Researcher: The target is the DUF4911 domain-containing protein from a Deltaproteobacteria bacterium, and the binder is an 82-residue minibinder.
Target sequence: MRETVTVHVRIPRREIAYFNFLLESYEGLASVSTLDPKEGVLELQVPPELMGELEAFLSGLREEIPLELLEVEPPQAP
Starting binder sequence: MTRRERYERLLSEYAAALGRLERSKVRLPRNGRPFLAGLRAAGASPEAVEQTRRRIEEHFRRMVRTSRRWLARQARAVARAA

Computed backbone of the complex, before any changes:
Amino acid sequence: MRETVTVHVRIPRREIAYFNFLLESYEGLASVSTLDPKEGVLELQVPPELMGELEAFLSGLREEIPLELLEVEPPQAP
Amino acid sequence: MTRRERYERLLSEYAAALGRLERSKVRLPRNGRPFLAGLRAAGASPEAVEQTRRRIEEHFRRMVRTSRRWLARQARAVARAA
Repeated sequence: MRETVTVHVRIPRREIAYFNFLLESYEGLASVSTLDPKEGVLELQVPPELMGELEAFLSGLREEIPLELLEVEPPQAP
Repeated sequence: MTRRERYERLLSEYAAALGRLERSKVRLPRNGRPFLAGLRAAGASPEAVEQTRRRIEEHFRRMVRTSRRWLARQARAVARAA
């Protein structure tokens, strides 16, 4: 993945492993990194073309766990 | 490769990945057994592990259908723009 949109979310700390597992199961949708494990802040990298699908994933997941969308950063050239 | 060609390739690859996930609906996704084994190793009871397995299965049952609908909408949008 060369060009991506950066998305930051906050979830309960105890759900980080579950969130990562679920997202990684959708091969090619997005990558995930834990930015702040104590605060439950994750960084997602998604192809711009799949942003709509990521939004659907996050919206559906909100039914299972509290999820706060913190920031969306447009793609940047390296 | 043009932006449209890149877009179509990404959609095709995601559709293939979703198909593999959908075919695993009788079982967990490929990474599900290691994830559940990790919970067990960390001290989760067998009952908690089973509850988590059911939660995972419910999630994918719901979301695979939704993702298929989204992909179909994207394919139609691309065809109409041509």
Every structure and effect discussed here is a model's prediction; none has been tested at the bench.
The first step pairs two swaps, Y7I and F60M. Binder Tyr7, on the first helix, packs on target Glu49. Binder Phe60, on the second, packs on target Phe21, Leu22, Ser25 and Tyr26. Is the pair likely to make the binder stickier toward the target?

Modeller: No, predicted stickiness is about unchanged, so the parent sequence stays as it is. Ile7 has no lasting target contact, and Met60 keeps only Tyr26. The lost contacts don't explain why the prediction holds level.

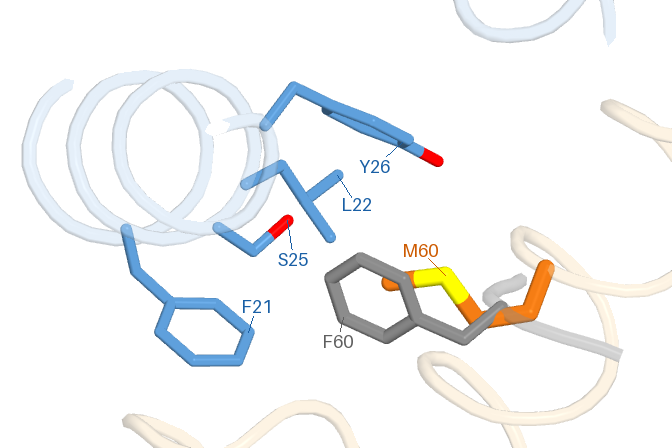
Close-up of F60M, with the old side chain in gray, the new one in orange, and target Phe21, Leu22, Ser25 and Tyr26 in blue. The close-ups each come from a single predicted structure, whose polar contacts are dashed; the text goes by what most predictions agree on, which may be fewer bonds.

Researcher: Next is L18K, on the first helix. Binder Leu18 makes only marginal contact with target Tyr26. Hypothetically, would this swap make the binder worse at binding the target or better?

Modeller: Better, and by a large predicted margin; L18K joins the parent sequence. Lys18 itself holds no steady contact, but the modelled pose shifts. Binder Arg20 now packs on target Glu53, Asn31 on Ser25 and Arg62 on Glu63, while Tyr7, Leu10 and Tyr14 lose contacts. One inference is that added positive charge suits a target surface rich in glutamates.

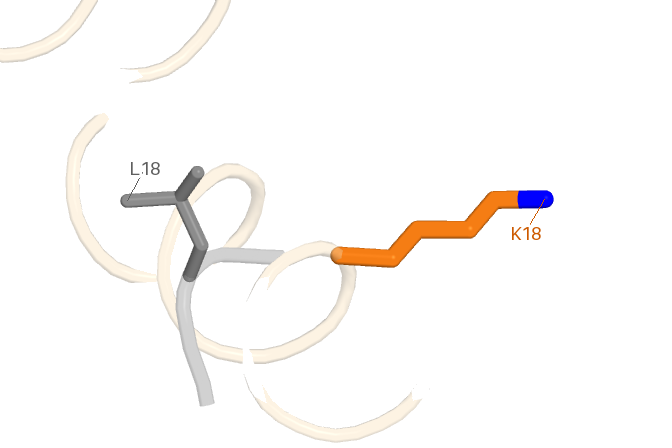
Close-up of L18K, the old binder laid onto the new pose, with no target residue close enough to be drawn.

Researcher: The following step is L11A, also on the first helix. Leu11 has no steady target contact. Does the variant gain or lose affinity for the target?

Modeller: It loses affinity in the prediction, and the parent sequence is kept. Ala11 touches nothing on the target either, and Phe60 even gains packing on target Leu22. The interface contacts don't account for the loss; perhaps the smaller side chain weakens packing within the binder.

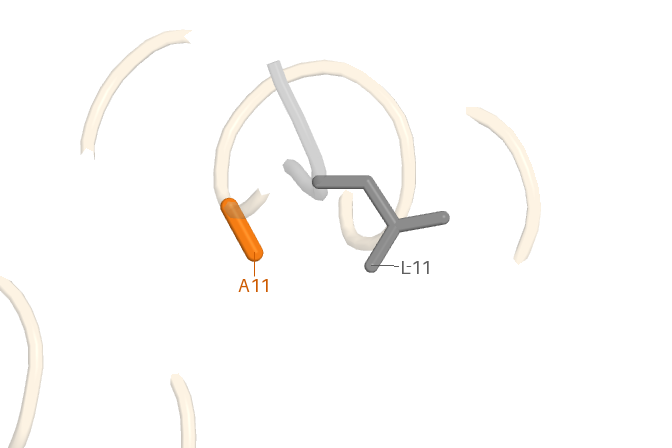
Close-up of L11A, the old binder laid onto the new pose, with no target residue close enough to be drawn.

Researcher: Now A44E, in the loop between the helices, where Ala44 is clear of the target. Does it damage the interface?

Modeller: Yes, predicted binding suffers badly, so Ala44 stays. Glu44 makes no target contact, and the one recorded change is that binder Arg62 stops packing on target Glu63. That seems too little to explain so large a drop, though adding negative charge opposite an acidic target may not help.

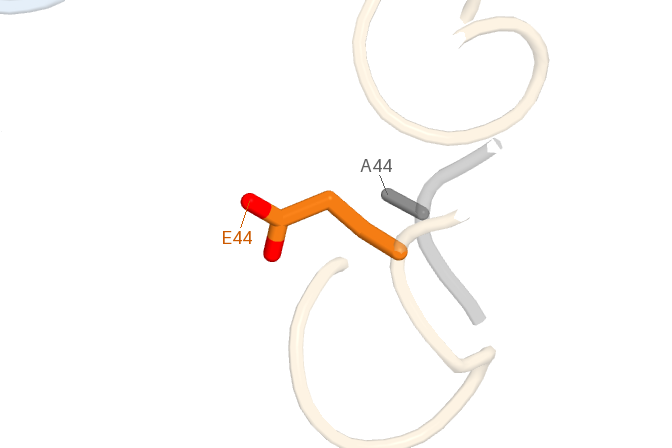
Close-up of A44E, with no target residue close enough to be drawn.

Researcher: The next swap is W70R, on the second helix. In the current parent sequence, Trp70 has no steady target contact. Assess whether the swap damages binding to the target.

Modeller: It doesn't; predicted binding plainly improves, and W70R is carried forward. Arg70 has no steady contact at this point, and Arg62 loses its salt bridge with target Glu63. The gain therefore isn't visible in the contacts, though a positive charge near target Glu53 is a plausible help.

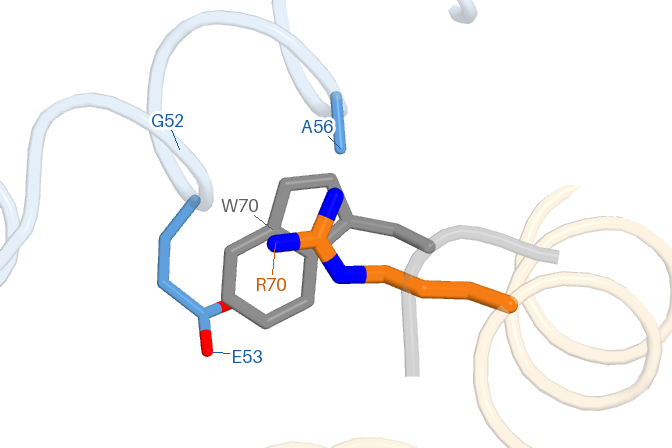
Close-up of W70R beside target Gly52, Glu53 and Ala56.

Researcher: Two swaps come together next, F35Y and R55L. Binder Phe35, on the first helix, packs on target Ala17, Tyr18 and Phe21. Binder Arg55, on the second, forms salt bridges with Glu15 and Glu64 and packs on Tyr18. True or false: the pair makes a weaker binder of the target?

Modeller: True, it is predicted to become much weaker, and the parent sequence stands. The model no longer places the binder reliably, so there are no new contacts to read. Leucine cannot replace arginine's charge, and tyrosine brings a hydroxyl into a greasy contact; either could contribute, and the step doesn't separate them.

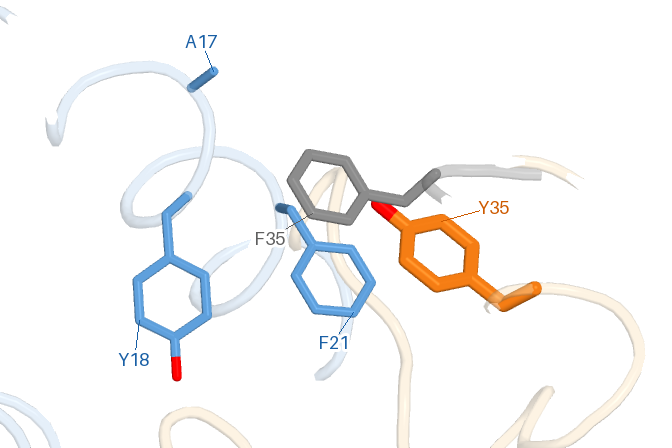
Close-up of F35Y, the variant laid onto the earlier design's pose, with target Ala17, Tyr18 and Phe21.

Researcher: Another pair follows: A15V and P34E, both on the first helix and neither old residue in steady contact with the target. Is the binder likely to be stickier?

Modeller: Yes, far stickier by prediction, and both swaps enter the parent sequence. Val15 and Glu34 don't touch the target themselves. Instead, binder Arg23 gains packing and a salt bridge with target Glu27, and Arg20 packs on Leu50 rather than Glu53, while Pro29 lets go of Phe21 and Ser25. The effect looks indirect, and credit can't be divided between the two.

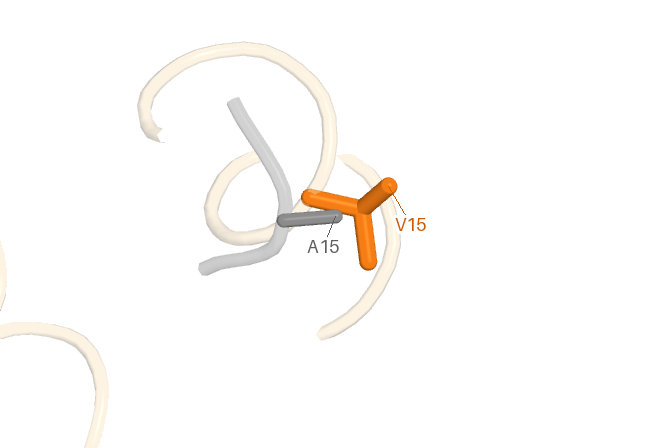
Close-up of A15V, the old binder laid onto the new pose, with no target residue close enough to be drawn.

Researcher: Next comes I56Y, on the second helix, where Ile56 packs on target Phe21. Would it make the binder worse or better?

Modeller: Much worse, according to the prediction, so Ile56 is retained. Tyr56 still packs on Phe21, and its backbone hydrogen-bonds to target Tyr18. Those contacts don't rescue it; the likely problem is a larger, more polar side chain where a compact greasy one sits.

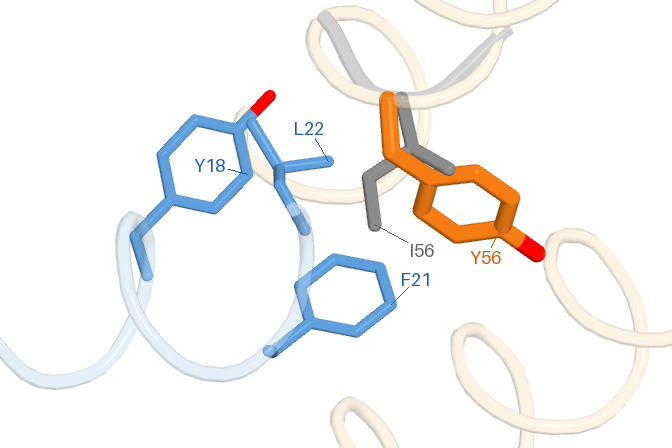
Close-up of I56Y, with target Tyr18, Phe21 and Leu22.

Researcher: The next step joins R27V and R70D. On the first helix, Arg27's side chain hydrogen-bonds to the backbone of target Glu24 and packs on Ser25 and Glu27. On the second, Arg70 now packs on Glu53. Does the variant gain or lose affinity?

Modeller: It loses a great deal of predicted affinity, and the parent sequence is unchanged. Neither new residue keeps a steady contact, and binder Arg20 and Arg23 lose theirs with target Leu50 and Glu27. Valine gives up charge and hydrogen bonding, while aspartate puts negative charge near Glu53. The shares of blame remain unknown.

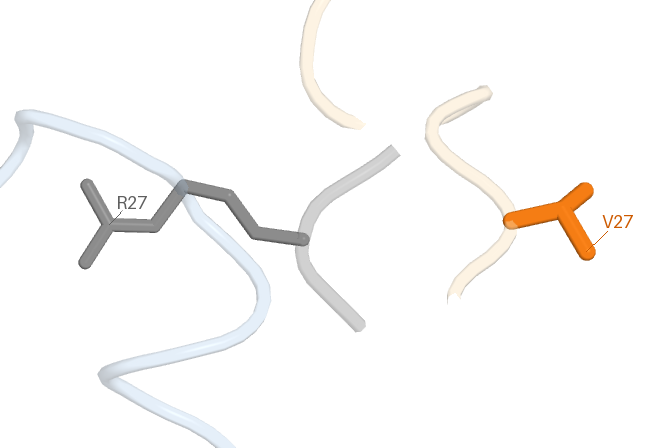
Close-up of R27V, the old binder laid onto the new pose, with no target residue close enough to be drawn.

Researcher: Now R23K, on the first helix. Arg23 packs on target Glu27 and forms a salt bridge with it. Does keeping the charge but changing the side chain damage the interface?

Modeller: Yes, predicted binding suffers heavily, and Arg23 stays. Lys23 only grazes Glu27, and the side chains of Ser24 and Arg27 lose hydrogen bonds to the target backbone at Ser25 and Glu24. Positive charge alone seems insufficient; arginine's larger, flatter charged group probably holds this spot better.

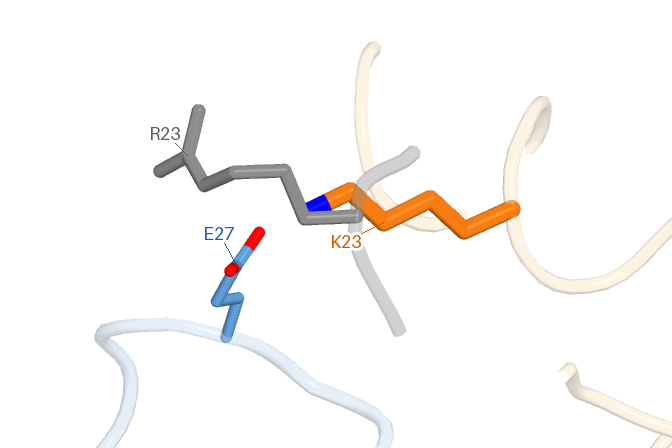
Close-up of R23K, the old binder laid onto the new pose, with target Glu27.

Researcher: Position 56 returns with I56W, replacing the isoleucine that packs on target Phe21. Assess whether this damages binding.

Modeller: It does; the prediction is worse, and the parent sequence holds. Trp56 packs on both Tyr18 and Phe21, with a backbone hydrogen bond to Tyr18, yet binder Arg20 loses its salt bridge with target Glu53. As with tyrosine, excess size is the likely fault, even though local contacts increase.

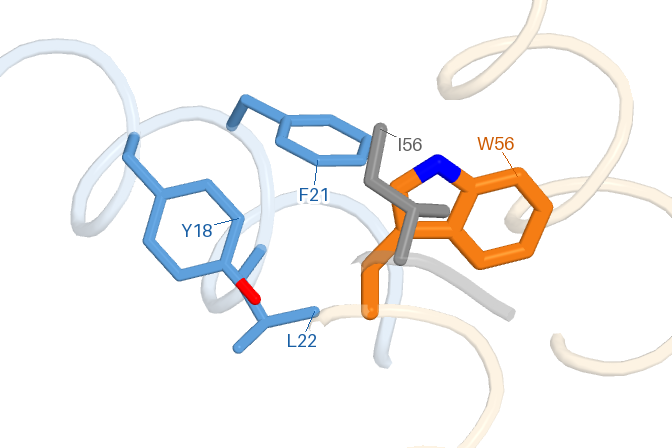
Close-up of I56W, with target Tyr18, Phe21 and Leu22.

Researcher: The next swap is M63W, on the second helix, where Met63 packs on target Tyr26. True or false: it makes a weaker binder?

Modeller: True, it is expected to be weaker, so Met63 remains. Trp63 still packs on Tyr26, but binder Arg20 loses target Leu50, and His59 loses its packing on Tyr26. The bulky ring probably disturbs its neighbors more than it helps.

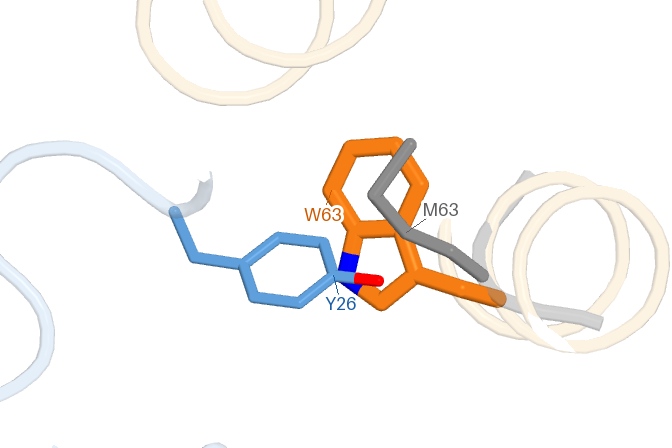
Close-up of M63W, with target Tyr26.

Researcher: Then S24K, on the first helix. Ser24's side chain hydrogen-bonds to the target backbone at Ser25 and Glu27. Is the lysine version likely to be stickier?

Modeller: No, it is predicted to be far less sticky, and the serine is kept. Lys24 has only slight contact with Tyr26. Binder Arg23 loses target Glu27, and Arg27 loses its bond to the Glu24 backbone. A long charged chain apparently can't stand in for a small polar one here.

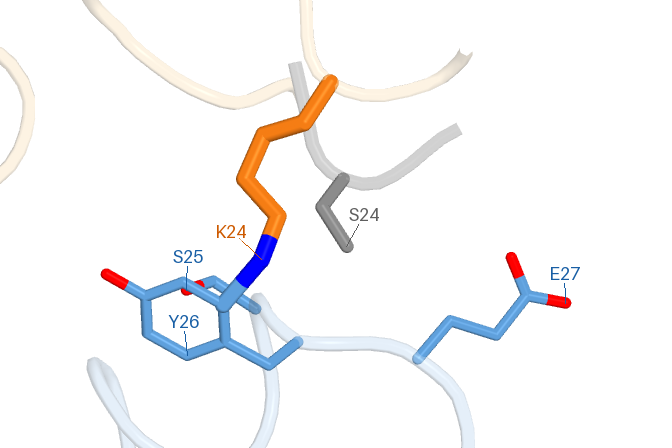
Close-up of S24K, with target Ser25, Tyr26 and Glu27.

Researcher: The next step is R20K, on the first helix. Arg20 packs on target Leu50 and forms a salt bridge with Glu53. Worse or better?

Modeller: Far worse in the prediction, and Arg20 stays in place. Lys20 holds no steady target contact, and Arg23 also loses Glu27. Here too the charge is kept but the contacts are not, which suggests that arginine's broader group matters.

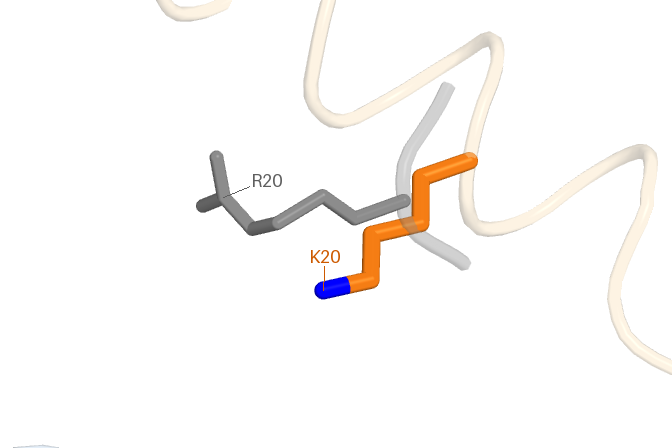
Close-up of R20K, the old binder laid onto the new pose, with no target residue close enough to be drawn.

Researcher: Two first-helix swaps follow, R27K and F35L. Arg27 bonds to the Glu24 backbone and packs on target Ser25 and Glu27; Phe35 packs on Ala17, Tyr18 and Phe21. Is affinity gained or lost?

Modeller: Lost, and by a wide predicted margin; the parent sequence stands. Lys27 has no steady contact, and Leu35 keeps only Phe21. Leucine is greasy but lacks the aromatic ring, and lysine lacks arginine's broad group. Either change could be responsible.

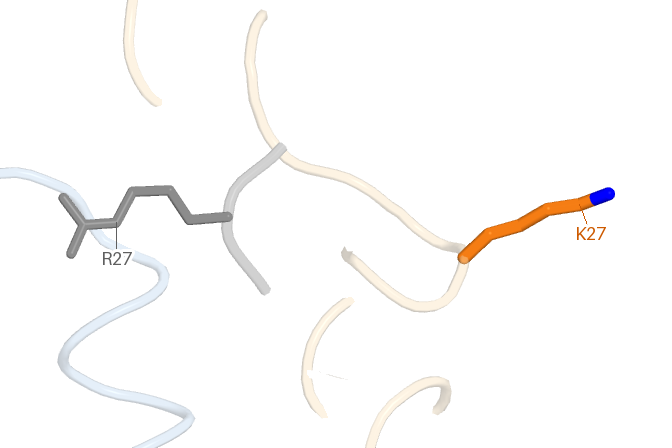
Close-up of R27K, the old binder laid onto the new pose, with no target residue close enough to be drawn.

Researcher: Next is M63Y, again replacing the methionine that packs on target Tyr26. Does it damage the interface?

Modeller: Yes, modelled binding suffers, and Met63 is retained. Tyr63 still packs on Tyr26, but Arg20 loses target Leu50 and Leu28 loses Phe21, as they do with tryptophan. A rigid aromatic ring seems a poorer fit than flexible methionine.

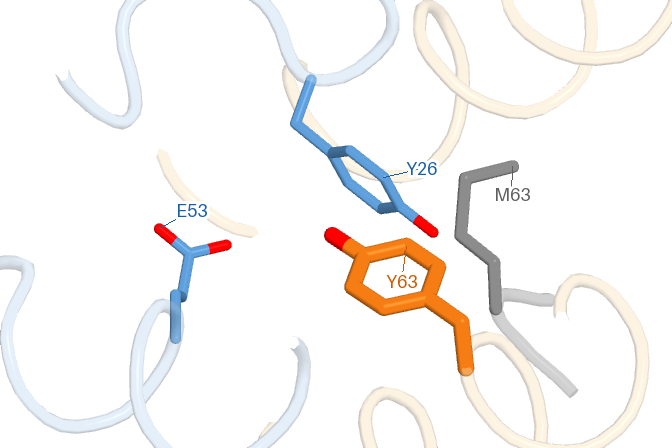
Close-up of M63Y, with target Tyr26 and Glu53.

Researcher: Now N31L, on the first helix. Asn31 packs on target Phe21 and hydrogen-bonds to Ser25. Assess whether the swap damages binding.

Modeller: It doesn't; predicted binding is about level, and the parent sequence keeps its asparagine. Leu31 packs on Phe21, Glu24 and Ser25, so added greasy contact may offset the missing hydrogen bond.

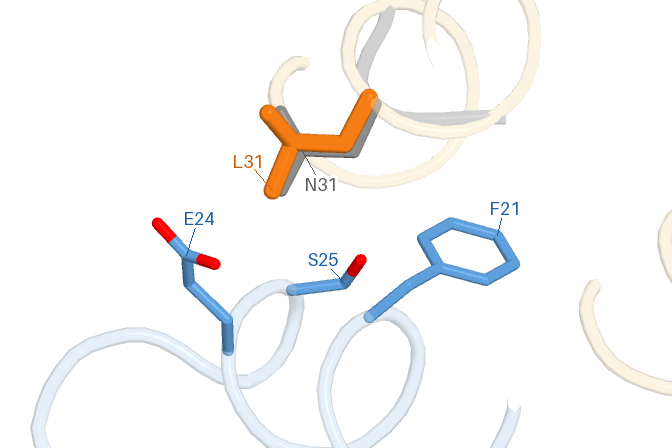
Close-up of N31L, with target Phe21, Glu24 and Ser25.

Researcher: The next pair is F35N and R70K. Phe35 packs on target Ala17, Tyr18 and Phe21, and Arg70 packs on Glu53. True or false: the result is a weaker binder?

Modeller: True, much weaker by prediction, so neither swap is adopted. Asn35 reaches only Phe21, and Lys70 hardly meets Glu53. A small polar side chain poorly replaces an aromatic one among greasy neighbors, but the step doesn't isolate that effect.

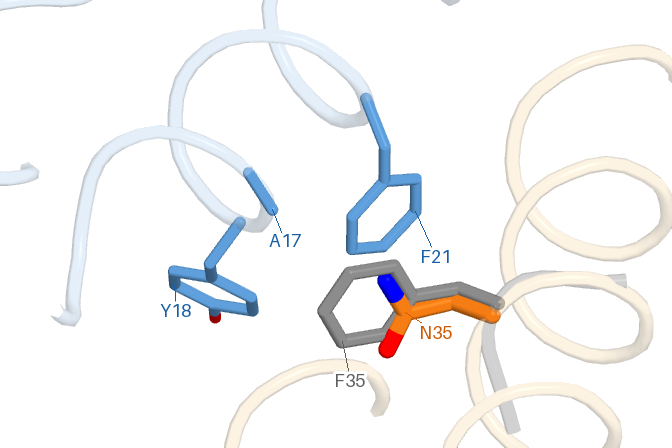
Close-up of F35N, with target Ala17, Tyr18 and Phe21.

Researcher: Then R23K returns, joined by M63E. Arg23 packs on and salt-bridges target Glu27; Met63 packs on Tyr26. Is the pair likely to be stickier?

Modeller: No, far less sticky in the prediction, and the parent sequence remains. Lys23 has no steady contact, while Glu63 still packs on Tyr26. R23K alone is already predicted to be very harmful, so the glutamate's own effect can't be read.

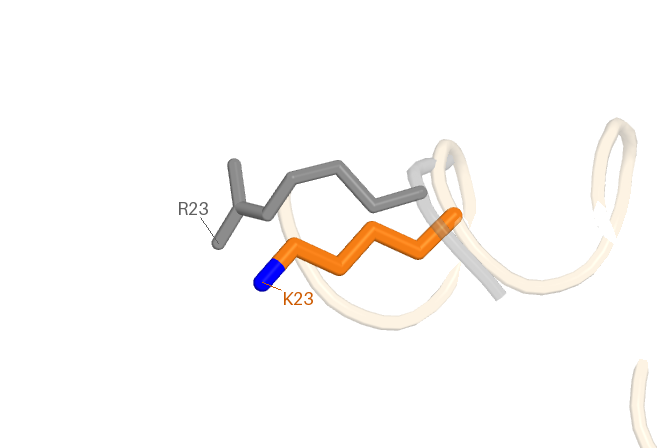
Close-up of R23K, the old binder laid onto the new pose, with no target residue close enough to be drawn.

Researcher: Which sequence is the overall best?

Modeller: The one carrying L18K, W70R, A15V and P34E, predicted to bind far better than the start.
Final binder sequence: MTRRERYERLLSEYVAAKGRLERSKVRLPRNGREFLAGLRAAGASPEAVEQTRRRIEEHFRRMVRTSRRRLARQARAVARAA

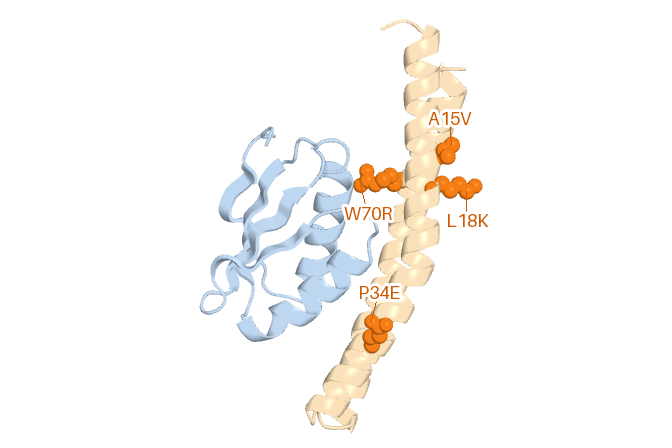
The whole final complex, target in pale blue and binder in pale orange, with the side chains that differ from the start as orange spheres.

Researcher: What does this target want from a binder?

Modeller: The predictions favor arginines on the first helix facing the target's glutamates: Arg20 toward Glu53 and Arg23 toward Glu27. Lysine fails at both when tried alone. Arg27 also looks important, but it is only tested alongside other swaps.

Beside them, position 24 favors a small polar side chain that can bond to the target backbone. Around target Tyr18, Phe21 and Tyr26, the predictions favor a compact greasy residue at 56 and a flexible one at 63; larger aromatics do worse at both. An aromatic at 35 looks valuable, though its replacements are never tested alone. Position 31 tolerates either asparagine or leucine.

On the second helix, Arg55 pairs with target Glu15 and Glu64, and Arg70 sits against Glu53. Keeping positive charge there is sensible, though losing it is tested only in pairs.

What to avoid is trading these arginines for lysine, crowding position 56 or 63, and assuming that residues off the interface are free to change: L11A and A44E are both predicted to hurt, while L18K helps without a steady contact of its own.